# Reading a nanobody interface with a DUF952 protein

The target is a DUF952 domain-containing protein from a Bacillota bacterium: MIYHITMPEIYEPMKEAGEYKIPTMEWEGFIHCLKRNQLLKVANGNYRDAKKIILLCIDETKVTSKVVEEDLYGMGETFVHVYGPINKEAVIRAVEWKPGKEGFTLPAGV

The starting binder is a nanobody: QVQLVESGGGLVQAGGSLRLSCAASGSVSSRATRGWYRQAPGKQRELVAAISSRGKIYYADSVKGRFTLSRDNAKNTVYLQMNSLKPEDTAVYYCNVGLFGSYWGQGTQVTVSS

This is the structural model for those sequences.
């Protein structure tokens, strides 16, 4: 299971499509995904001020685009990169994720 | 260890210019995606400009045409040239690596007087 954090305004238009073409994919060259143990750090570090974010739970074995776990930037930590769109069948759950007063905590079942 | 150092902030009159620098530690790839964010008091941190690992550049609509992002790979440094500055550009400016990880600098204050 790999995860992608996105905003509601990006996610909602793509619910009807057969795949997720995240706007940053064309700009970055990949869709940035997270391992479970990276979720809280990234949510609280990058999205602390958001009222609501969307957590996509993705079965990487069902992703048709190339999936690479790499330390692309020499940061000392690997991330999962999907080099192309994420087909809808690979998205197992889409979770509406809101922070509490002390920040984000993992959603139920994640 | 990843270290990011912002510099170049200060006080400037409206219509003036500043150049911000963000130097990354040598372990950070010169091809790494780099971004500039800003946060004014009481407001949310917003993405201002970024350069992807593929060399594509993004600017927020509020700064497009006034701000220019550039990269010096030899110095592992990105620059934000800020021209035609306005009081609403007043904020702490932060640089970031990867945009999606939690690697931030300490910030540099930019204050634009009217």

Every structure and outcome here is a computed prediction, with no laboratory measurement behind it. Residues are numbered sequentially along each chain, without an antibody numbering scheme.

The starting design surrounds the target's helical Trp27 with Thr33 from CDR1, Ala50, Ser52, Lys56 and Tyr58 from CDR2, and Leu99 from CDR3. CDR1 also lies against the target's loop residue Tyr73, while the binder's Val2, Val28, Val97 and Tyr103 gather around target Met75. CDR3 reaches the target's His32, Lys41 and Asn46. Each trial makes one or more swaps in the best design so far, called the incumbent.

Trial 1. Taken alone, R54D may well weaken predicted binding relative to the incumbent. In CDR2, Arg54 hydrogen-bonds to the backbone of target Glu26 and rests on Gly29. The variant has no reliable pose. Aspartate cannot donate that bond, and its negative charge probably suits the neighboring Glu26 and Glu28 poorly.

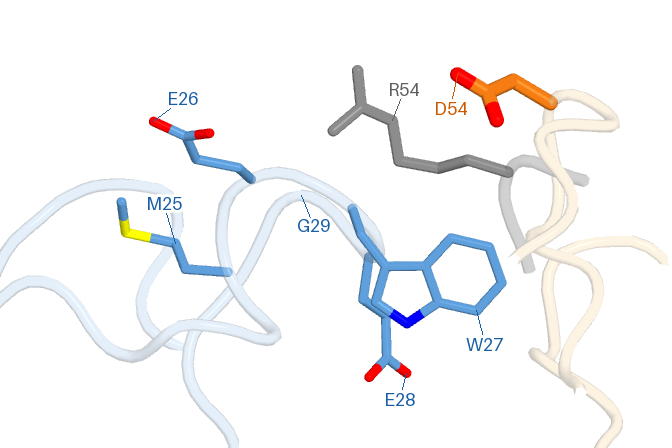
R54D near target Glu26, Trp27, Glu28 and Gly29, with the old side chain gray, the new one orange and target residues blue, as in all close-ups. Dashes in these pictures mark polar contacts in a single prediction; a bond that most other predictions lack is treated as absent in the text.

Trial 2. The short version for A50D with Y58A: likely worse predicted binding. Both original CDR2 residues press against target Trp27, and the variant's placement is uncertain. Putting a charge beside the indole or stripping away a large neighbor could each hurt, and this pair cannot separate them.

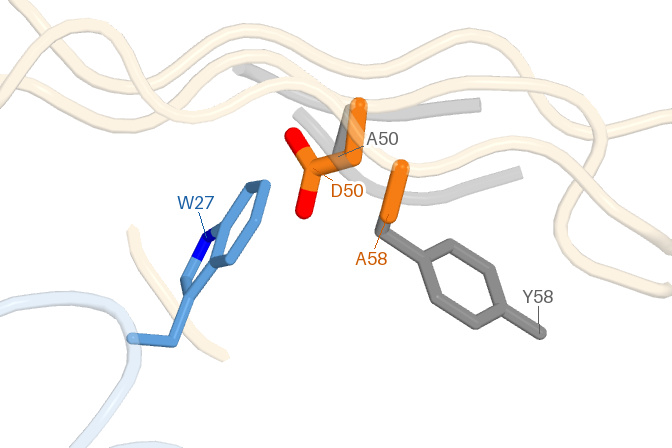
A50D and Y58A beside target Trp27.

Trial 3. Modelled binding by the A32F variant trails the incumbent's. Ala32 in CDR1 sits against target Tyr73, whereas the phenylalanine variant finds no convincing pose. A space that suits a methyl group may be too tight for a ring.

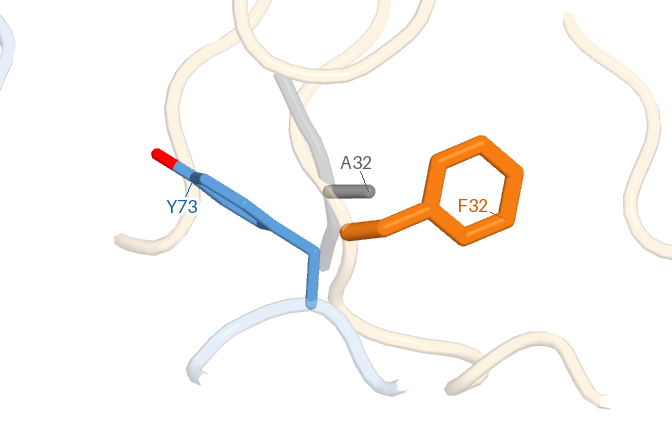
A32F beside target Tyr73.

Trial 4. R31Y is predicted to destabilize the complex. Arg31 in CDR1 makes no consistent contact with the target, yet replacing it leaves the pose uncertain. The contacts do not explain this.

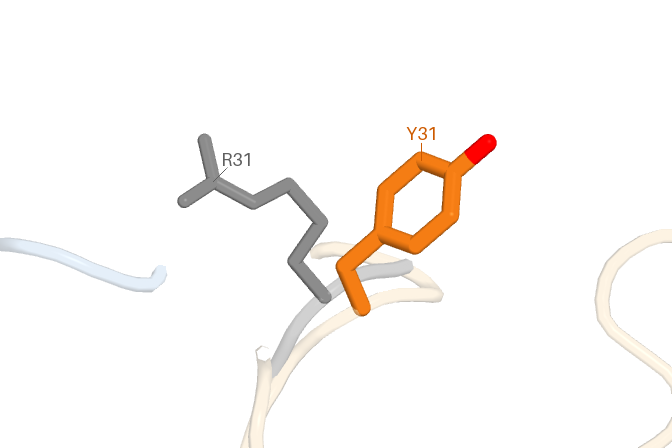
R31Y, with no target residue near enough to draw.

Trial 5. T33W comes out as affinity-lowering in the prediction. Thr33 nestles among the target's Trp27, Glu28 and Tyr73, hydrogen-bonding to the last two. The variant cannot be placed with confidence, plausibly because tryptophan crowds this junction and removes the hydroxyl.

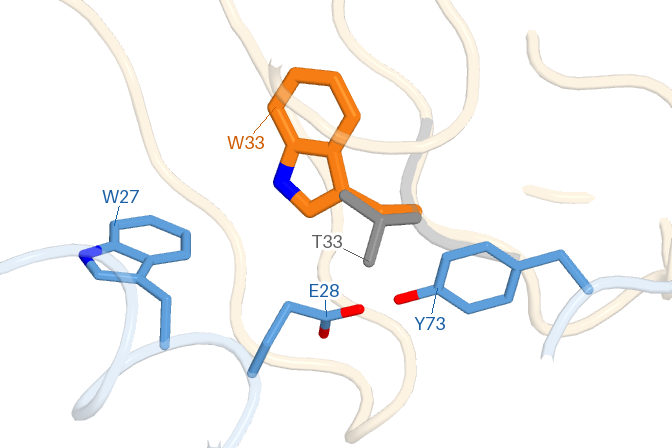
T33W among target Trp27, Glu28 and Tyr73.

Trial 6. On its own, I51V is expected to bind about as tightly as the incumbent. Either side chain at this CDR2 position only grazes target Trp27, so losing one carbon seems to matter little. The starting design remains the incumbent.

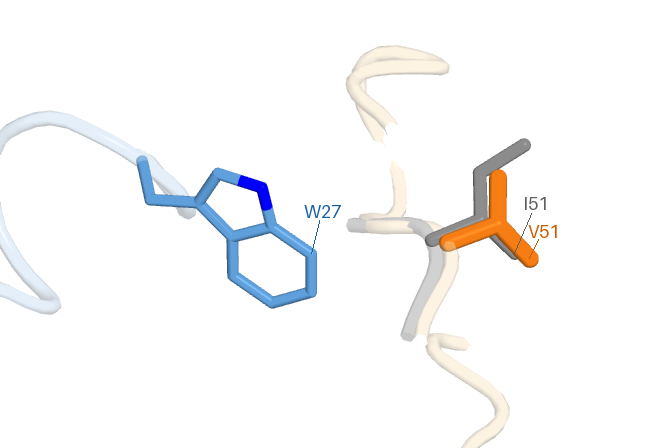
I51V near target Trp27.

Trial 7. For G101T, the forecast is much better binding. Gly101 in CDR3 offers a backbone hydrogen bond to target Asn46. Threonine trades it for packing against Met75 and the strand residue Phe79, and the binder's Tyr103 now meets Phe79 too. A small branched side chain apparently fills hydrophobic space that glycine leaves empty. This variant becomes the incumbent.

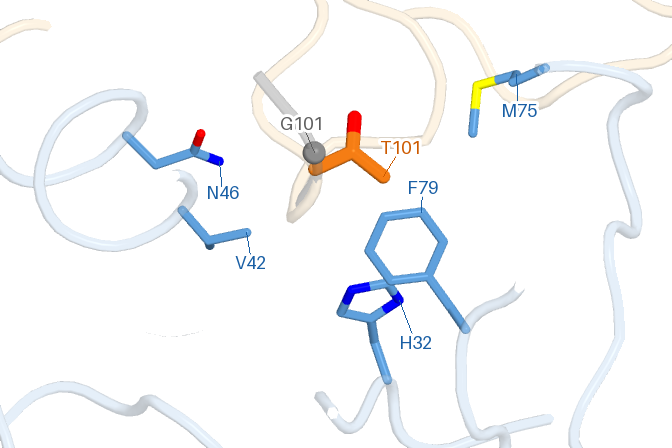
G101T with target His32, Val42, Asn46, Met75 and Phe79.

Trial 8. Predicted binding with G98P and Y103F falls far behind the incumbent's. In CDR3, Gly98 brushes target Tyr73, while Tyr103 lies on Met75 and Phe79 and hydrogen-bonds to Glu77. No dependable pose emerges. Proline may distort the loop and phenylalanine lacks the bonding hydroxyl, so either could be responsible.

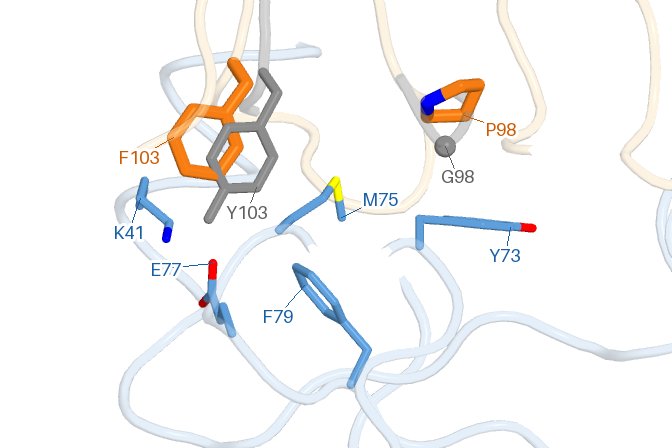
G98P and Y103F, laid onto the earlier design's pose, near target Lys41, Tyr73, Met75, Glu77 and Phe79.

Trial 9. S27Y destabilizes the modelled complex. The binder's Ser27, in CDR1, skims target Tyr73 and Gly74, and tyrosine settles against Gly74. Binder Trp104 gains a hydrogen bond to target Asn46, but binder Ser53 loses its packing on Tyr73. Added contacts evidently need not improve a design.

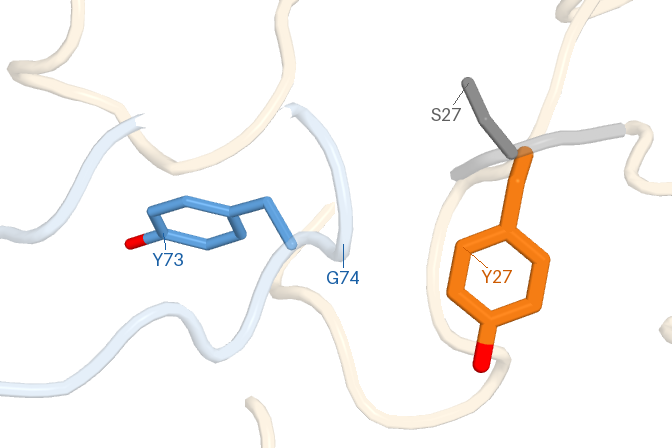
S27Y beside target Tyr73 and Gly74.

Trial 10. S52I with I57V is computed to lower affinity sharply. In CDR2, Ser52 rests on target Trp27 and Ile57 hardly reaches it. The variant lacks a trustworthy pose. A branched, nonpolar residue at 52 may fit poorly beside the target backbone, though neither swap is tested alone.

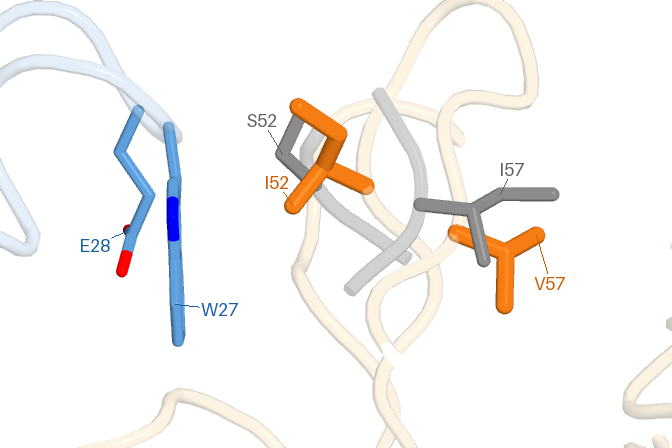
S52I and I57V near target Trp27 and Glu28.

Trial 11. Together, L99Y and Y103E are expected to bind far less tightly than the incumbent. Leu99 contacts target Trp27 and bonds through its backbone to Asn46, while Tyr103 covers Met75 and Phe79. The variant's pose is unresolved. Tyrosine might crowd Trp27, and glutamate would replace an aromatic ring with a negative charge near target Glu77. Their shares of the loss are unknown.

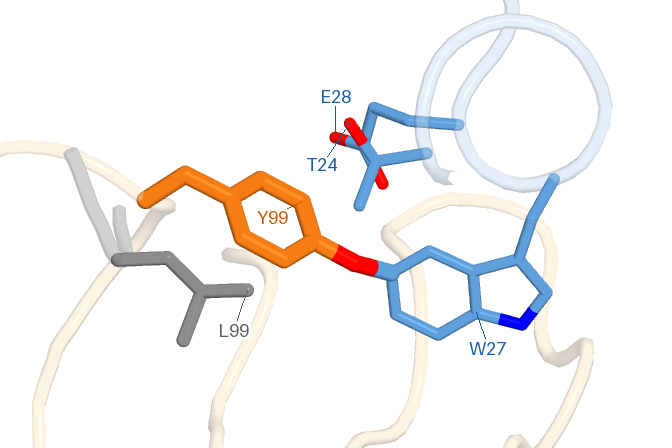
L99Y near target Thr24, Trp27 and Glu28.

Trial 12. In short, S102G likely improves predicted binding. Ser102 in CDR3 leans on the target's helical Lys41 and Val42, which glycine scarcely touches. Binder Phe100 leaves target Thr24 and gains Asn46 and Tyr47. In the framework, Gln44 picks up target Ala50 but loses its backbone bond to Asp49, and Trp104 loses its bond to Gly45. Glycine may let the loop settle more comfortably against the helix. This variant is the new incumbent.

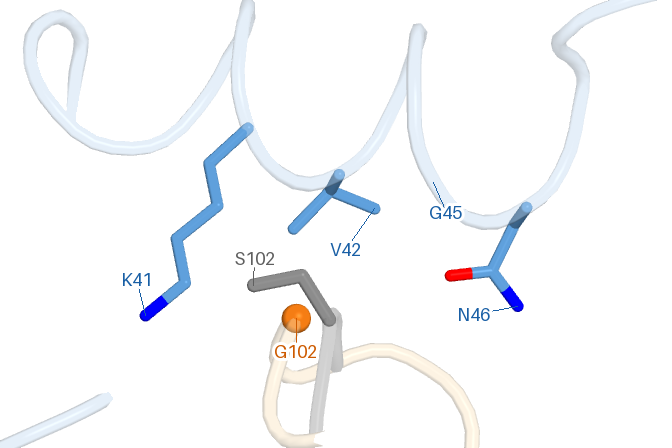
S102G beside target Lys41, Val42, Gly45 and Asn46.

Trial 13. Computed binding by the F100A variant resembles the incumbent's. Alanine gives up this CDR3 ring's packing on target His32, Asn46 and Tyr47 but keeps the backbone hydrogen bond to His32. Elsewhere, binder Ser52 gains a bond to the Trp27 backbone and Val97 loses touch with Tyr73. The backbone may matter more here than the ring. The incumbent keeps Phe100.

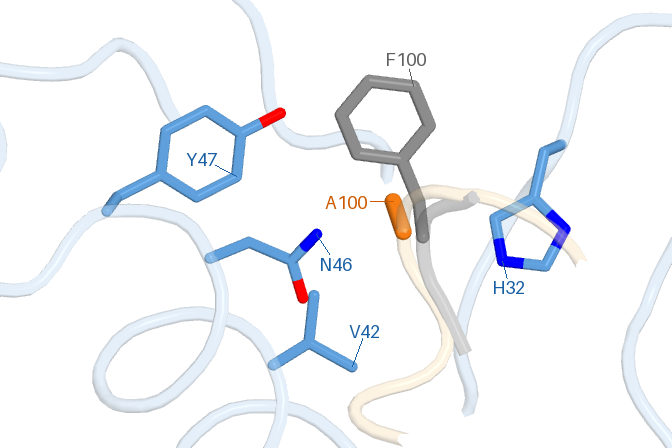
F100A with target His32, Val42, Asn46 and Tyr47.

Trial 14. S27Y with S52N is predicted to destabilize the complex greatly. Binder Tyr27 only skims target Tyr73 and Gly74, while Asn52 adds a hydrogen bond to the backbone of target Trp27. The binder's N-terminus gains contacts with Gly74 and Met75, but Ser29 loses its backbone bond and packing with Tyr73, and Thr33 slips off Trp27. That loosening of CDR1 may outweigh the gains.

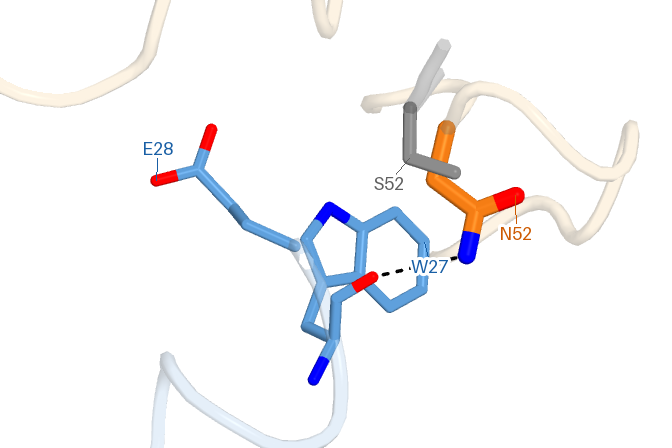
S52N beside target Trp27 and Glu28.

Trial 15. S27Y alone, now on the Gly102 background, is modelled as affinity-lowering. The ring makes only glancing contact with target Tyr73, Gly74 and Met75. Binder Gln44 exchanges its Ala50 packing for a bond to the Asp49 backbone, and Phe100 loses Asn46. These distant shifts offer no clear cause.

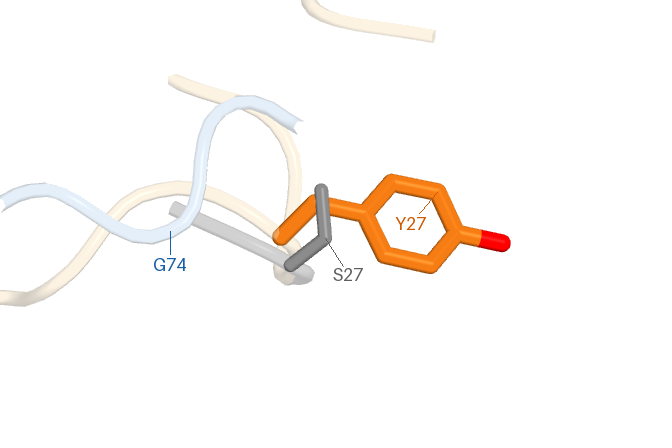
S27Y near target Gly74.

Trial 16. Combined, S52N and Y58L may well give tighter predicted binding than the incumbent. Asn52 keeps serine's packing on target Trp27 and adds a hydrogen bond to its backbone, while Leu58 maintains the contact tyrosine made. Binder Arg54 moves its bond from the backbone of Glu26 to that of Trp27. CDR2 seems to enclose the tryptophan better, but neither swap can take sole credit, and Asn52 also featured in the losing pair of trial 14. Both are carried into the new incumbent.

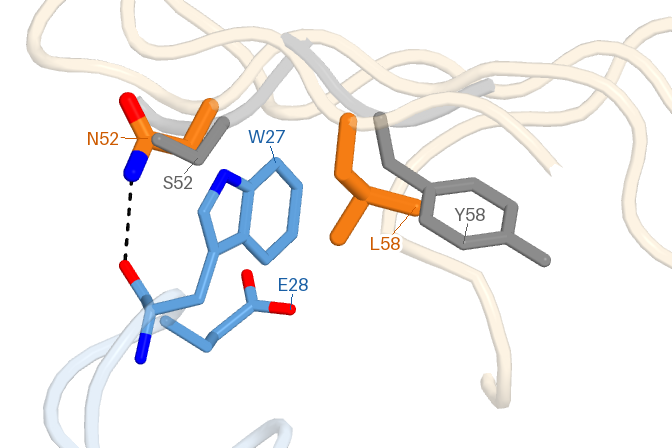
S52N and Y58L with target Trp27 and Glu28.

Trial 17. For S27Y on this incumbent, the forecast is worse binding. Like serine, tyrosine stays at the edge of the target's Tyr73 loop. Meanwhile binder Phe100 loses Asn46 and Tyr47, and Tyr103 loses Phe79. Bulk at this rim may nudge the whole binder, although the lost contacts vary between trials.

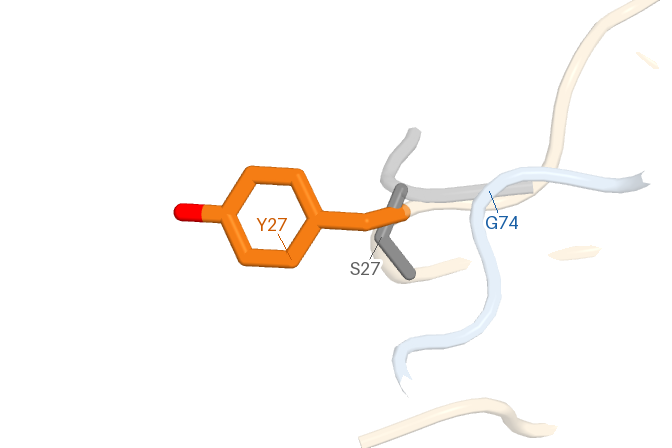
S27Y beside target Gly74.

Trial 18. Expected binding with S27Y and K56S trails the incumbent's. Binder Tyr27 again grazes the target loop. In CDR2, Lys56 lies along target Trp27 and bonds to it through its backbone, whereas serine offers a hydrogen bond without the packing. Binder Leu99, Phe100 and Thr101 lose Trp27, Asn46 and Met75 respectively, while Trp104 regains its Gly45 bond. Since S27Y is unfavorable alone, the effect of K56S remains unclear.

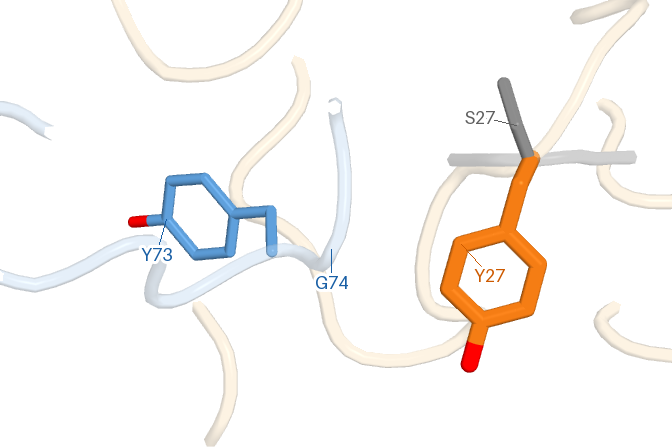
S27Y near target Tyr73 and Gly74.

The best design overall comes from trial 16 and carries S52N, Y58L, G101T and S102G: QVQLVESGGGLVQAGGSLRLSCAASGSVSSRATRGWYRQAPGKQRELVAAINSRGKILYADSVKGRFTLSRDNAKNTVYLQMNSLKPEDTAVYYCNVGLFTGYWGQGTQVTVSS

Its interface is modelled with confidence, and its predicted binding is far better than the starting design's.

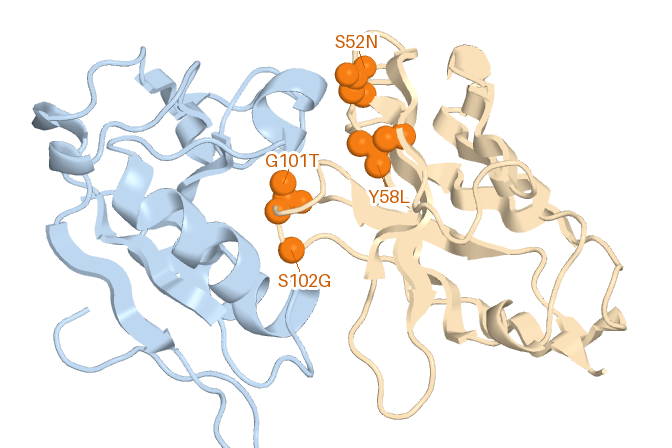
The final complex, with the target pale blue, the binder pale orange and side chains that differ from the start as orange spheres.

The predictions favor a binder that holds target Trp27 on one side and the Tyr73, Met75 and Phe79 surface on the other. Around Trp27, they favor small Ala50, nonpolar Leu99, the long Lys56 side chain and the pairing of Asn52 with Leu58, with Arg54 bonding to the backbone of this acidic stretch. Against Tyr73, they favor compact Ala32 and hydrogen-bonding Thr33, alongside Ser29's backbone bond.

In CDR3, the clearest predicted gain comes from threonine at 101, against Met75 and Phe79, followed by glycine at 102. Tyr103 offers both a ring for that patch and a hydroxyl for Glu77, although it is never changed alone. Position 100 tolerates alanine, with its backbone bond to His32 intact.

The predictions disfavor aspartate at 54 and the aromatic residues tried at binder positions 27, 31, 32 and 33. Paired results also suggest caution with a charge at 50, isoleucine at 52, proline at 98, tyrosine at 99 and replacing Tyr103.